Substitutions in an antibody Fv against an IS3/IS911 family transposase

The starting design was an antibody Fv of 232 residues, and it sat uncertainly on its target, with no placement reliable enough to read contacts from. The target was a transposase of the IS3/IS911 family from Alphaproteobacteria, or possibly one domain of that protein. Every structure and outcome described here was computed, and none was measured.

Target sequence: MGKANFTEDFKRDAVVQITERGYPVAEVAARLGISKYSLYEWRKRYGKPAAVARDDDQAAEVRRLKRELQRVTEERDILKKAAAYFAKDAK

Starting design: VH: EVQLVQSGAEVKKPGSSVKVSCKASGGTSNNYEVSWVRQAPGQGLEWMGGIGMLAGATNYAQKFQGRVTITADESTSTAYMELSSLRSEDTAVYYCARLDTRGPYYYSSWGQGTLVTVSS VL: NFMLTQPHSVSESPGKTVTISCTRSSGSIGSYLLYWYQQRPGSAPTTVIYRYDERPSGVPDRFSGSIDSSSNSASLTISGLKTEDEADYYCQSDDDVAEPDVFGGGTKLTVL

Predicted starting complex, target first:
């Protein structure tokens, strides 16, 4: 672990992009500017299988859609954390 | 641009180990991945494993689990691949490839290859 | 795990167009990033397509990539073939879990 100390919140947010949003690991790695091997490690530590069809009905889909509305804020926050982190490294 | 220089060719006996180095020059960051890919004579490319140079996280192809170890020395910008319990079918050219994680995210540099010959 | 299947060889005349296929055995072709590499005899591979259809700087625009969900395949298309395009071509992808960098078997392109 070099000088790249990621916060637990950043790691969890990154893993959410994979396990809940369904983005490919390599795409998330590219957007965040981190190694896909780090994401594999974090997925093991923080990831859960997506809760597929806990209620496999329209009510579950409505809950998912409402959380999509909240997604913009969550994505914004993770991208802000990544930008702040790599601003320190870009010197 | 970034250049990867690998260690020289090796002749090894069955049952021994080989350690190939891959030194990067011309880069400005340690935020990249190195993958190791081999090619037996007349055969295709075969991924062996990779390492993130910044944090040292690794992943290995299932075929090589237990025989391959990939390490990095961040201070010298050098990655290493060690393959143990060598057999004649491990005769191949071993390449390293670098992917900058803060770029367009593809292997932009490949080493020149290291021929490892396993013979009795 | 999964496999990427390519034709063993293709050939075409200079100035013509060739397409090299890469079929994924499981998982959707569009769900995992896909790359194409060129390897000339005696040389290390180089990347000619990344992220399905993007070209690295310096790769001519006569190289293009595409995917087709109905056949679960990717294609490398080379137009205006030149004798210097004679090489082996490999596709590569992953499944995010077991095999993060699987190569196809390779396709030998002969320019006649």
């Amino acid at each position: 672990m070099g000088k790249a100390n990621f916060t637990e919140d950043f790691k969890r947010d990154a893993v959410v992009q994979i396990t809940e949003r369904g983005y490919p690991v390599a795409e998330v790695a590219a957007r965040l500017g981190i190694s896909k091997y780090s994401l594999y490690e974090w997925r093991k530590r923080y990831g859960k299988p997506a809760a597929v069809a806990r209620d496999d009905d329209q009510a579950a889909e409505v809950r998912r859609l409402k959380r999509e509305l909240q997604r913009v804020t969550e994505e914004r926050d993770i991208l802000k954390k990544a930008a702040a982190y790599f601003a320190k490294d870009a010197k | 641009e970034v250049q990867l220089v690998q260690s020289g060719a090796e002749v090894k006996k069955p049952g021994s180990s080989v350690k190939v180095s891959c030194k990067a020059s011309g880069g400005t960051s340690n935020n990249y991945e190195v993958s190791w890919v081999r090619q037996a004579p007349g055969q295709g490319l075969e991924w062996m494993g990779g390492i993130g140079m910044l944090a040292g996280a690794t992943n290995y192809a299932q075929k090589f689990q237990g025989r391959v170890t990939i390490t990095a020395d961040e201070s010298t910008s050098t990655a290493y691949m060690e393959l143990s319990s060598l057999r004649s079918e491990d005769t191949a050219v071993y390449y390293c490839a670098r992917l900058d994680t803060r770029g367009p995210y593809y292997y932009s540099s490949w080493g020149q290859g290291t021929l490892v010959t396993v013979s009795s | 795990n999964f496999m990427l299947t390519q034709p063993h060889s293709v050939s075409e005349s200079p100035g013509k167009t060739v397409t090299i296929s890469c079929t994924r055995s499981s998982g959707s072709i569009g769900s995992y990033l896909l790359y194409w590499y060129q390897q000339r005899p005696g040389s290390a591979p180089t990347t000619v397509i990344y992220r399905y259809d993007e070209r690295p700087s310096g790769v001519p625009d006569r190289f293009s990539g595409s995917i087709d969900s109905s056949s679960n395949s990717a294609s490398l298309t080379i137009s205006g073939l030149k004798t210097e395009d004679e090489a082996d071509y490999y596709c590569q992808s992953d499944d995010d879990v077991a095999e993060p960098d699987v190569f196809g078997g390779g396709t030998k392109l002969t320019v006649l």

Residues were numbered sequentially along VH, VL and the target. Each design was compared with the parent sequence from which it was made, meaning the best one up to that point.

Design 1 made VH G52M, and recognition of the target was predicted to deteriorate. The Fv had no dependable placement with either residue at this CDR-H2 position, so the contacts offered no explanation. Methionine adds a long side chain where glycine has none, and the loop may have lacked room for it. The substitution was dropped.

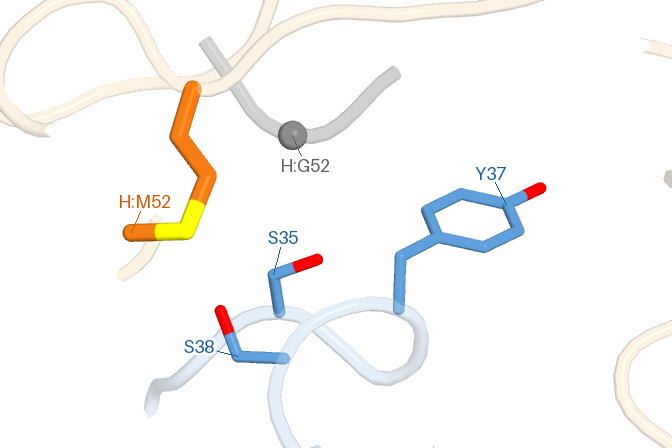
VH G52M near target S35, Y37 and S38, with the old side chain in gray, the new one in orange and target residues in blue. Here and below, any dashes link polar atoms that lie close in one sampled model; some don't hold up in repeat predictions, and the text doesn't count them.

After VH G50N, design 2 showed a loss in predicted affinity relative to the parent sequence. This put a polar amide at the start of CDR-H2, and the pose remained unsettled. Crowding by the added atoms was one possible cause, though no contact could confirm it. Glycine was kept.

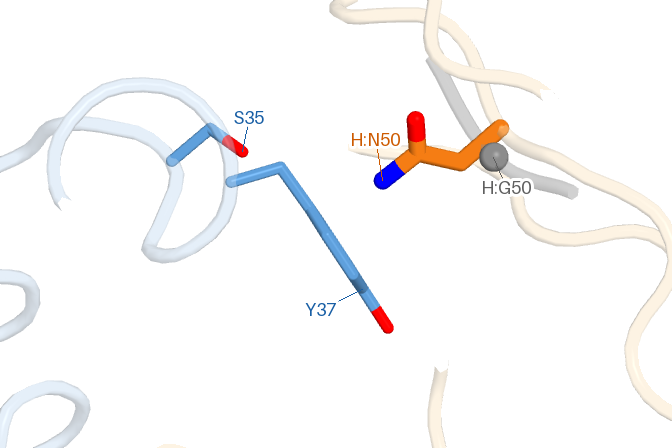
VH G50N with target S35 and Y37, the parent overlaid on the new pose.

With VH M53I in design 3, the modelled complex formed about as readily as before. The isoleucine, also in CDR-H2, found no consistent partner on the target. Trading one hydrophobic side chain for another of similar size apparently mattered little there, and the parent sequence stood.

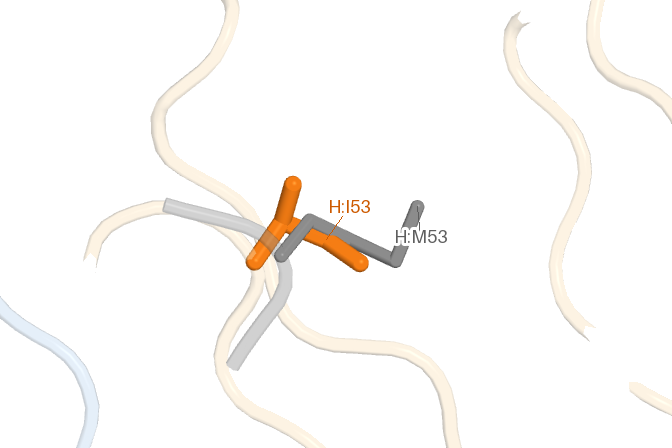
VH M53I, the parent overlaid on the new pose, with no target residue near enough to draw.

Design 4 carried VL L33Q, and recognition was expected to continue essentially unaltered. In place of a leucine whose contacts could not be assigned, the CDR-L1 glutamine grazed target A26 and E27. So light a touch from a polar side chain seemed to offer little, and it was not carried forward.

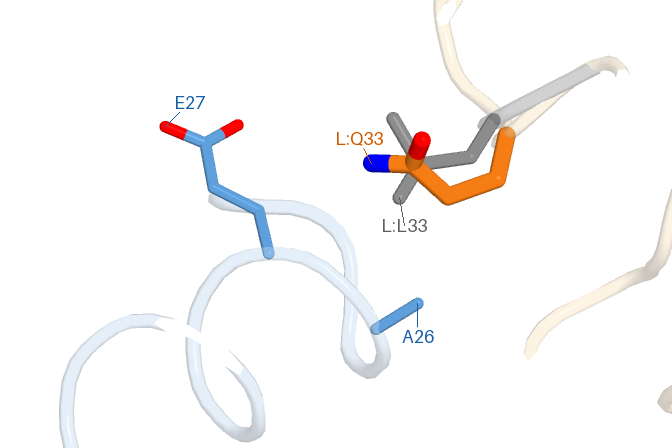
VL L33Q beside target A26 and E27, the parent superposed on the new pose.

After VH G52S, design 5 was roughly level with the parent sequence in computed affinity. Its placement on the target was still uncertain. Together with the methionine result, this suggested that the position could accept a small side chain more easily than a long one. The glycine stayed.

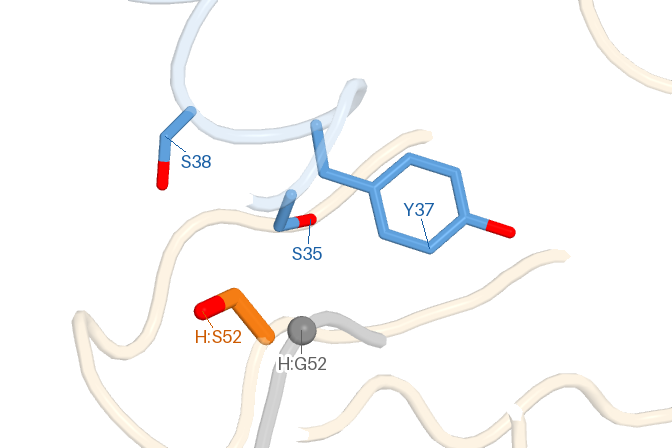
VH G52S with target S35, Y37 and S38.

When the binder underwent VH S35R in design 6, its complex was predicted to form about as readily as the parent's. The serine's contacts had been undefined. The CDR-H1 arginine lay against target Y37 and hydrogen bonded to it, but also brought its positive charge close to target K36. Repulsion may have cancelled the value of the new contacts, and serine was retained.

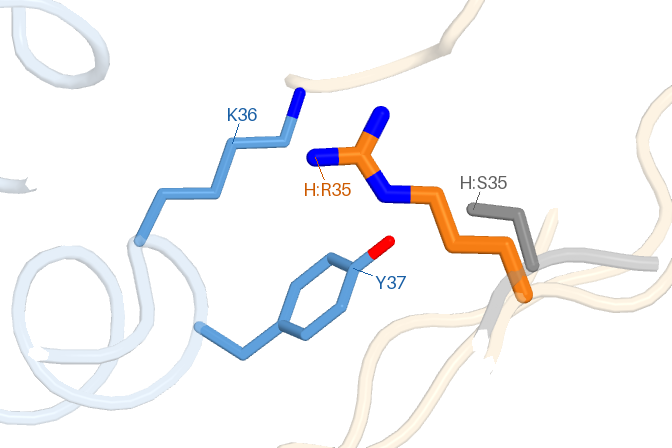
VH S35R with target K36 and Y37.

Design 7 introduced VH Y105W, and modelled recognition deteriorated. Tryptophan kept this CDR-H3 position aromatic while enlarging the ring system and removing the hydroxyl. Neither version gave a trustworthy pose, so the loss could not be traced to a particular contact. Tyrosine remained in the parent sequence.

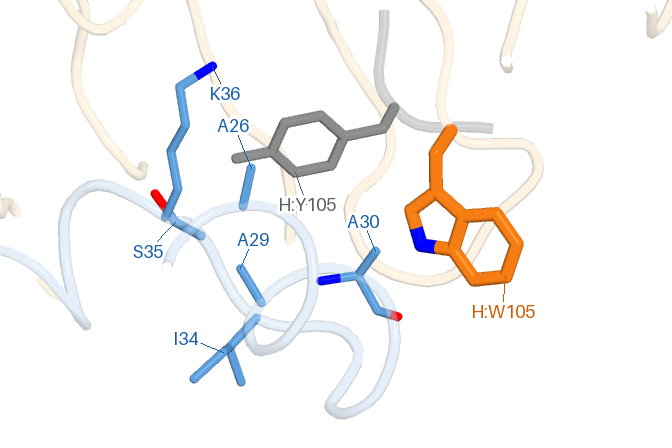
VH Y105W with target A26, A29, A30, I34, S35 and K36.

After VH T58V, design 8 showed approximate parity in predicted affinity with the parent sequence. Valine has nearly the shape of threonine, with a methyl in place of the hydroxyl, and at this CDR-H2 position it only brushed target Y37. The parent offered no reliable contacts for comparison, and the substitution was set aside.

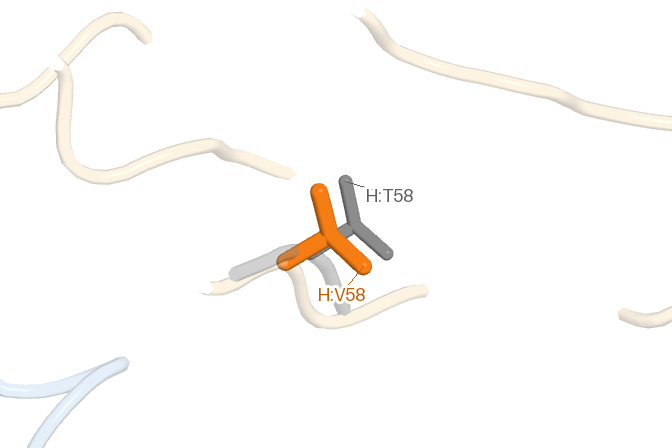
VH T58V, with no target residue close enough to be drawn.

With VH E33W in design 9, the complex was computed to form less readily. A negative charge in CDR-H1 gave way to a bulky aromatic ring, and the Fv again failed to settle convincingly. Either the lost charge or the added bulk could have been responsible. Glutamate was kept.

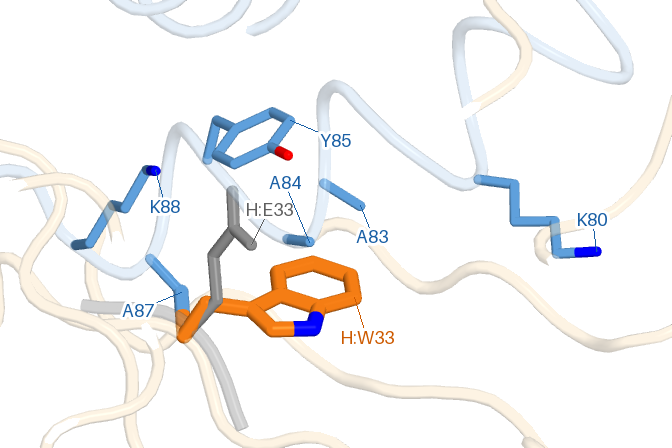
VH E33W with target K80, A83, A84, Y85, A87 and K88, the parent overlaid on the new pose.

Design 10 made VH A55E, and recognition of the target was predicted to improve. Where the parent had no settled placement, the Fv now took a defined one. The CDR-H2 glutamate rested against target F6 and W42 and formed hydrogen bonds to target S38 and W42. Its carboxylate can accept bonds from a serine hydroxyl and a tryptophan ring NH, while its methylene groups can lie against aromatic rings. Alanine has neither the reach nor the polar end, so glutamate probably supplied a missing anchor. This design became the parent sequence.

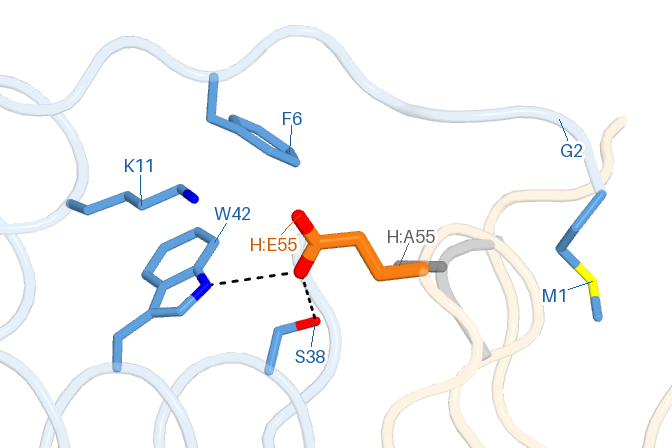
VH A55E with target M1, G2, F6, K11, S38 and W42.

After VH T101L, design 11 showed a gain in predicted affinity over that parent. The CDR-H3 threonine had lain along target G33, I34 and S35 and hydrogen bonded to the G33 backbone. Leucine gave up the bond and covered the same residues with a larger nonpolar side chain. Elsewhere, VL D94 gained a salt bridge to target K36, while VL E99 met target Y40 and formed a salt bridge to target R43. VH E33 lost its own salt bridge to K36, and VH L54 drew back from target F6. The benefit may have come from a better local fit, from a shift that engaged CDR-L3, or from both. The substitution was carried forward with VH A55E.

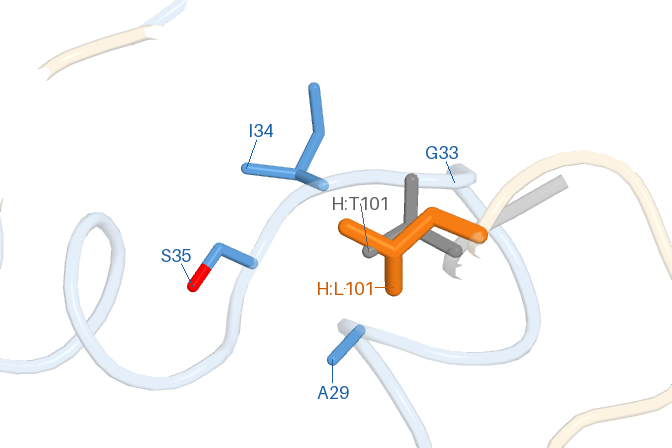
VH T101L with target A29, G33, I34 and S35.

When the binder underwent VL D96K in design 12, the modelled complex formed less readily. The CDR-L3 aspartate had nestled against target P24 and V25, hydrogen bonding to the V25 backbone and, through its own backbone, to target R43. Lysine kept only the P24 contact. VL V97 picked up a backbone hydrogen bond to R43, but the salt bridges from VL D94 to target K36 and from VL E99 to R43 disappeared, as did the contact of VL E99 with target Y40. Lysine's side chain cannot accept a bond from a backbone NH, which plausibly unseated the loop. The parent sequence was unchanged.

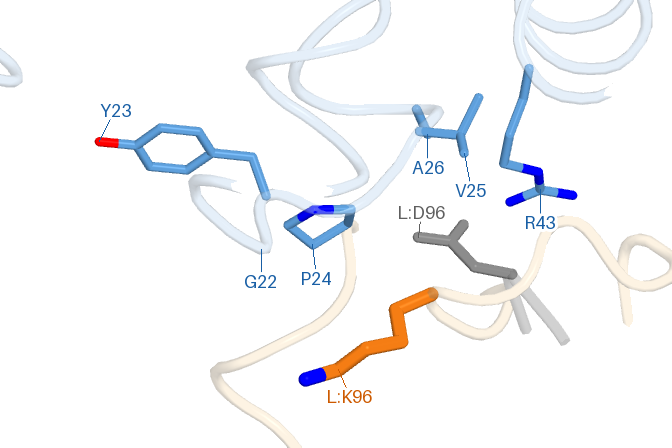
VL D96K with target G22, Y23, P24, V25, A26 and R43.

Design 13 carried VL D96R, and predicted recognition deteriorated. Arginine preserved the backbone hydrogen bond to target R43 and reached the backbone of target G22, but it gave up aspartate's contacts with target P24 and V25. The salt bridge between VL D94 and target K36 was lost again. Both long, positive residues thus appeared less suited to this site than a short, acidic one, and aspartate stayed.

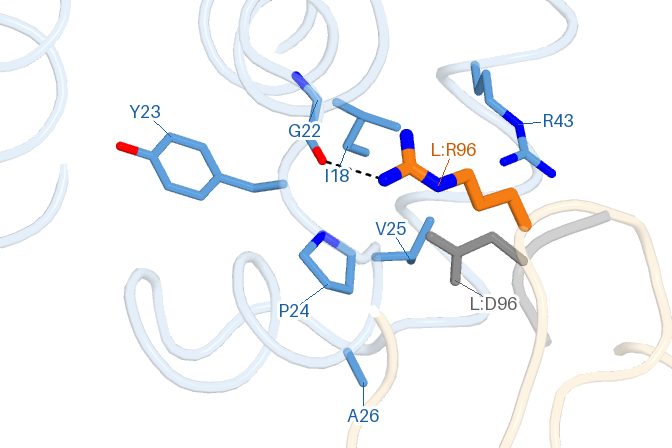
VL D96R with target I18, G22, Y23, P24, V25, A26 and R43.

After VH L54S, design 14 lost computed affinity relative to the parent sequence. The CDR-H2 leucine had made glancing contacts with target G2, A4, F6 and F86, whereas serine merely skimmed target K3. Hydrogen bonds from VH N31 to the target G33 backbone and from VH E74 to the target G2 backbone were also lost, along with the contact between VL E99 and target Y40. Even loosely held hydrophobic bulk may have steadied the target's N-terminal segment and the wider pose. Leucine was retained.

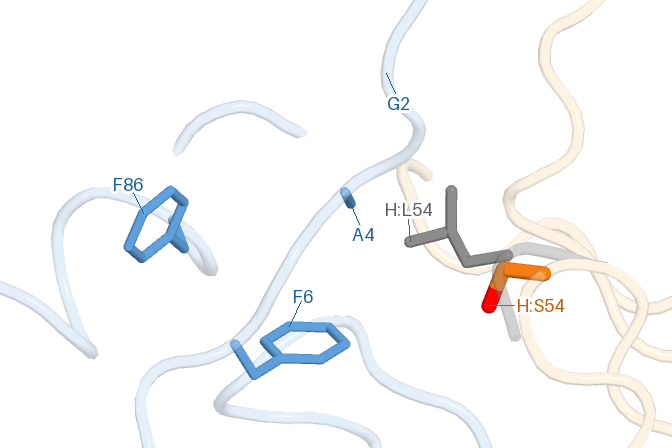
VH L54S with target G2, A4, F6 and F86.

With VL L33Y in design 15, the complex was predicted to form more readily. Leucine had leaned on target A26 alone, while tyrosine extended across both A26 and E27 on the same helix. Glutamine had only grazed this pair, although in an earlier parent, so the comparison was imperfect. A broad, rigid ring probably covered the helix surface better than either smaller side chain. The substitution joined the parent sequence.

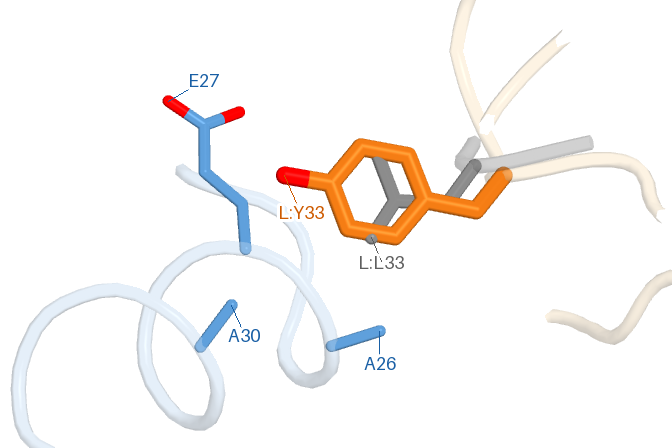
VL L33Y with target A26, E27 and A30.

Design 16 introduced VH G50I, and recognition was predicted to deteriorate sharply. The glycine had been in faint contact with target Y37, and with isoleucine the Fv no longer had a reliable placement at all. A branched side chain probably filled space needed by the tyrosine ring, a reading consistent with the earlier loss from asparagine at this position. The substitution was discarded.

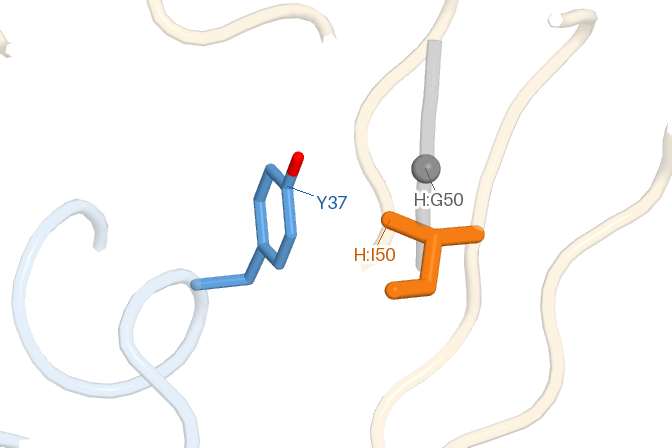
VH G50I with target Y37.

The best sequence overall was design 15, carrying VH A55E + VH T101L + VL L33Y. It was predicted to bind far better than the starting design, although its interface was modelled with only moderate confidence.

Final design: VH: EVQLVQSGAEVKKPGSSVKVSCKASGGTSNNYEVSWVRQAPGQGLEWMGGIGMLEGATNYAQKFQGRVTITADESTSTAYMELSSLRSEDTAVYYCARLDLRGPYYYSSWGQGTLVTVSS VL: NFMLTQPHSVSESPGKTVTISCTRSSGSIGSYYLYWYQQRPGSAPTTVIYRYDERPSGVPDRFSGSIDSSSNSASLTISGLKTEDEADYYCQSDDDVAEPDVFGGGTKLTVL

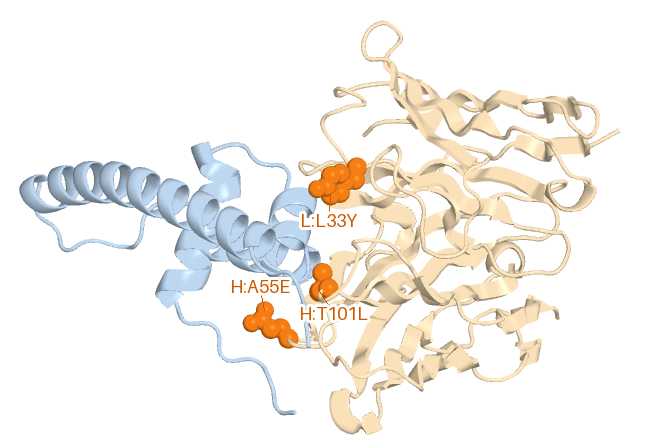
The whole final complex, with the target in pale blue, the binder in pale orange and the side chains of VH A55E + VH T101L + VL L33Y as orange spheres.

The predictions favored a binder that brought acidic side chains to the target's basic residues and hydrogen bond donors. In the final model, VH E55 bonded to target S38 and W42 and also formed a salt bridge with target K11. In CDR-L3, VL D94 and D101 paired with target K36, VL E99 paired with target R43, and VL D96 held the target V25 backbone. VH E33 bonded to target S35 and the K36 backbone.

Around these polar anchors, the models favored nonpolar and aromatic cover: VH L101 over target G33 to S35, VH L54 by target A4, VL Y33 on target A26 and E27, and VH Y105 on target A26, A29 and A30. Target Y37 lay among VH E33, S35, W47, A57 and N59, and appeared to need the space left by glycine at VH 50.

The changes to avoid, on these predictions, were added bulk at VH 50, a long side chain at VH 52, tryptophan at VH 33 or 105, a small polar residue at VH 54, and positive charge at VL 96. The evidence on VH 33, 52 and 105 was the hardest to interpret, because it came from designs without a settled pose.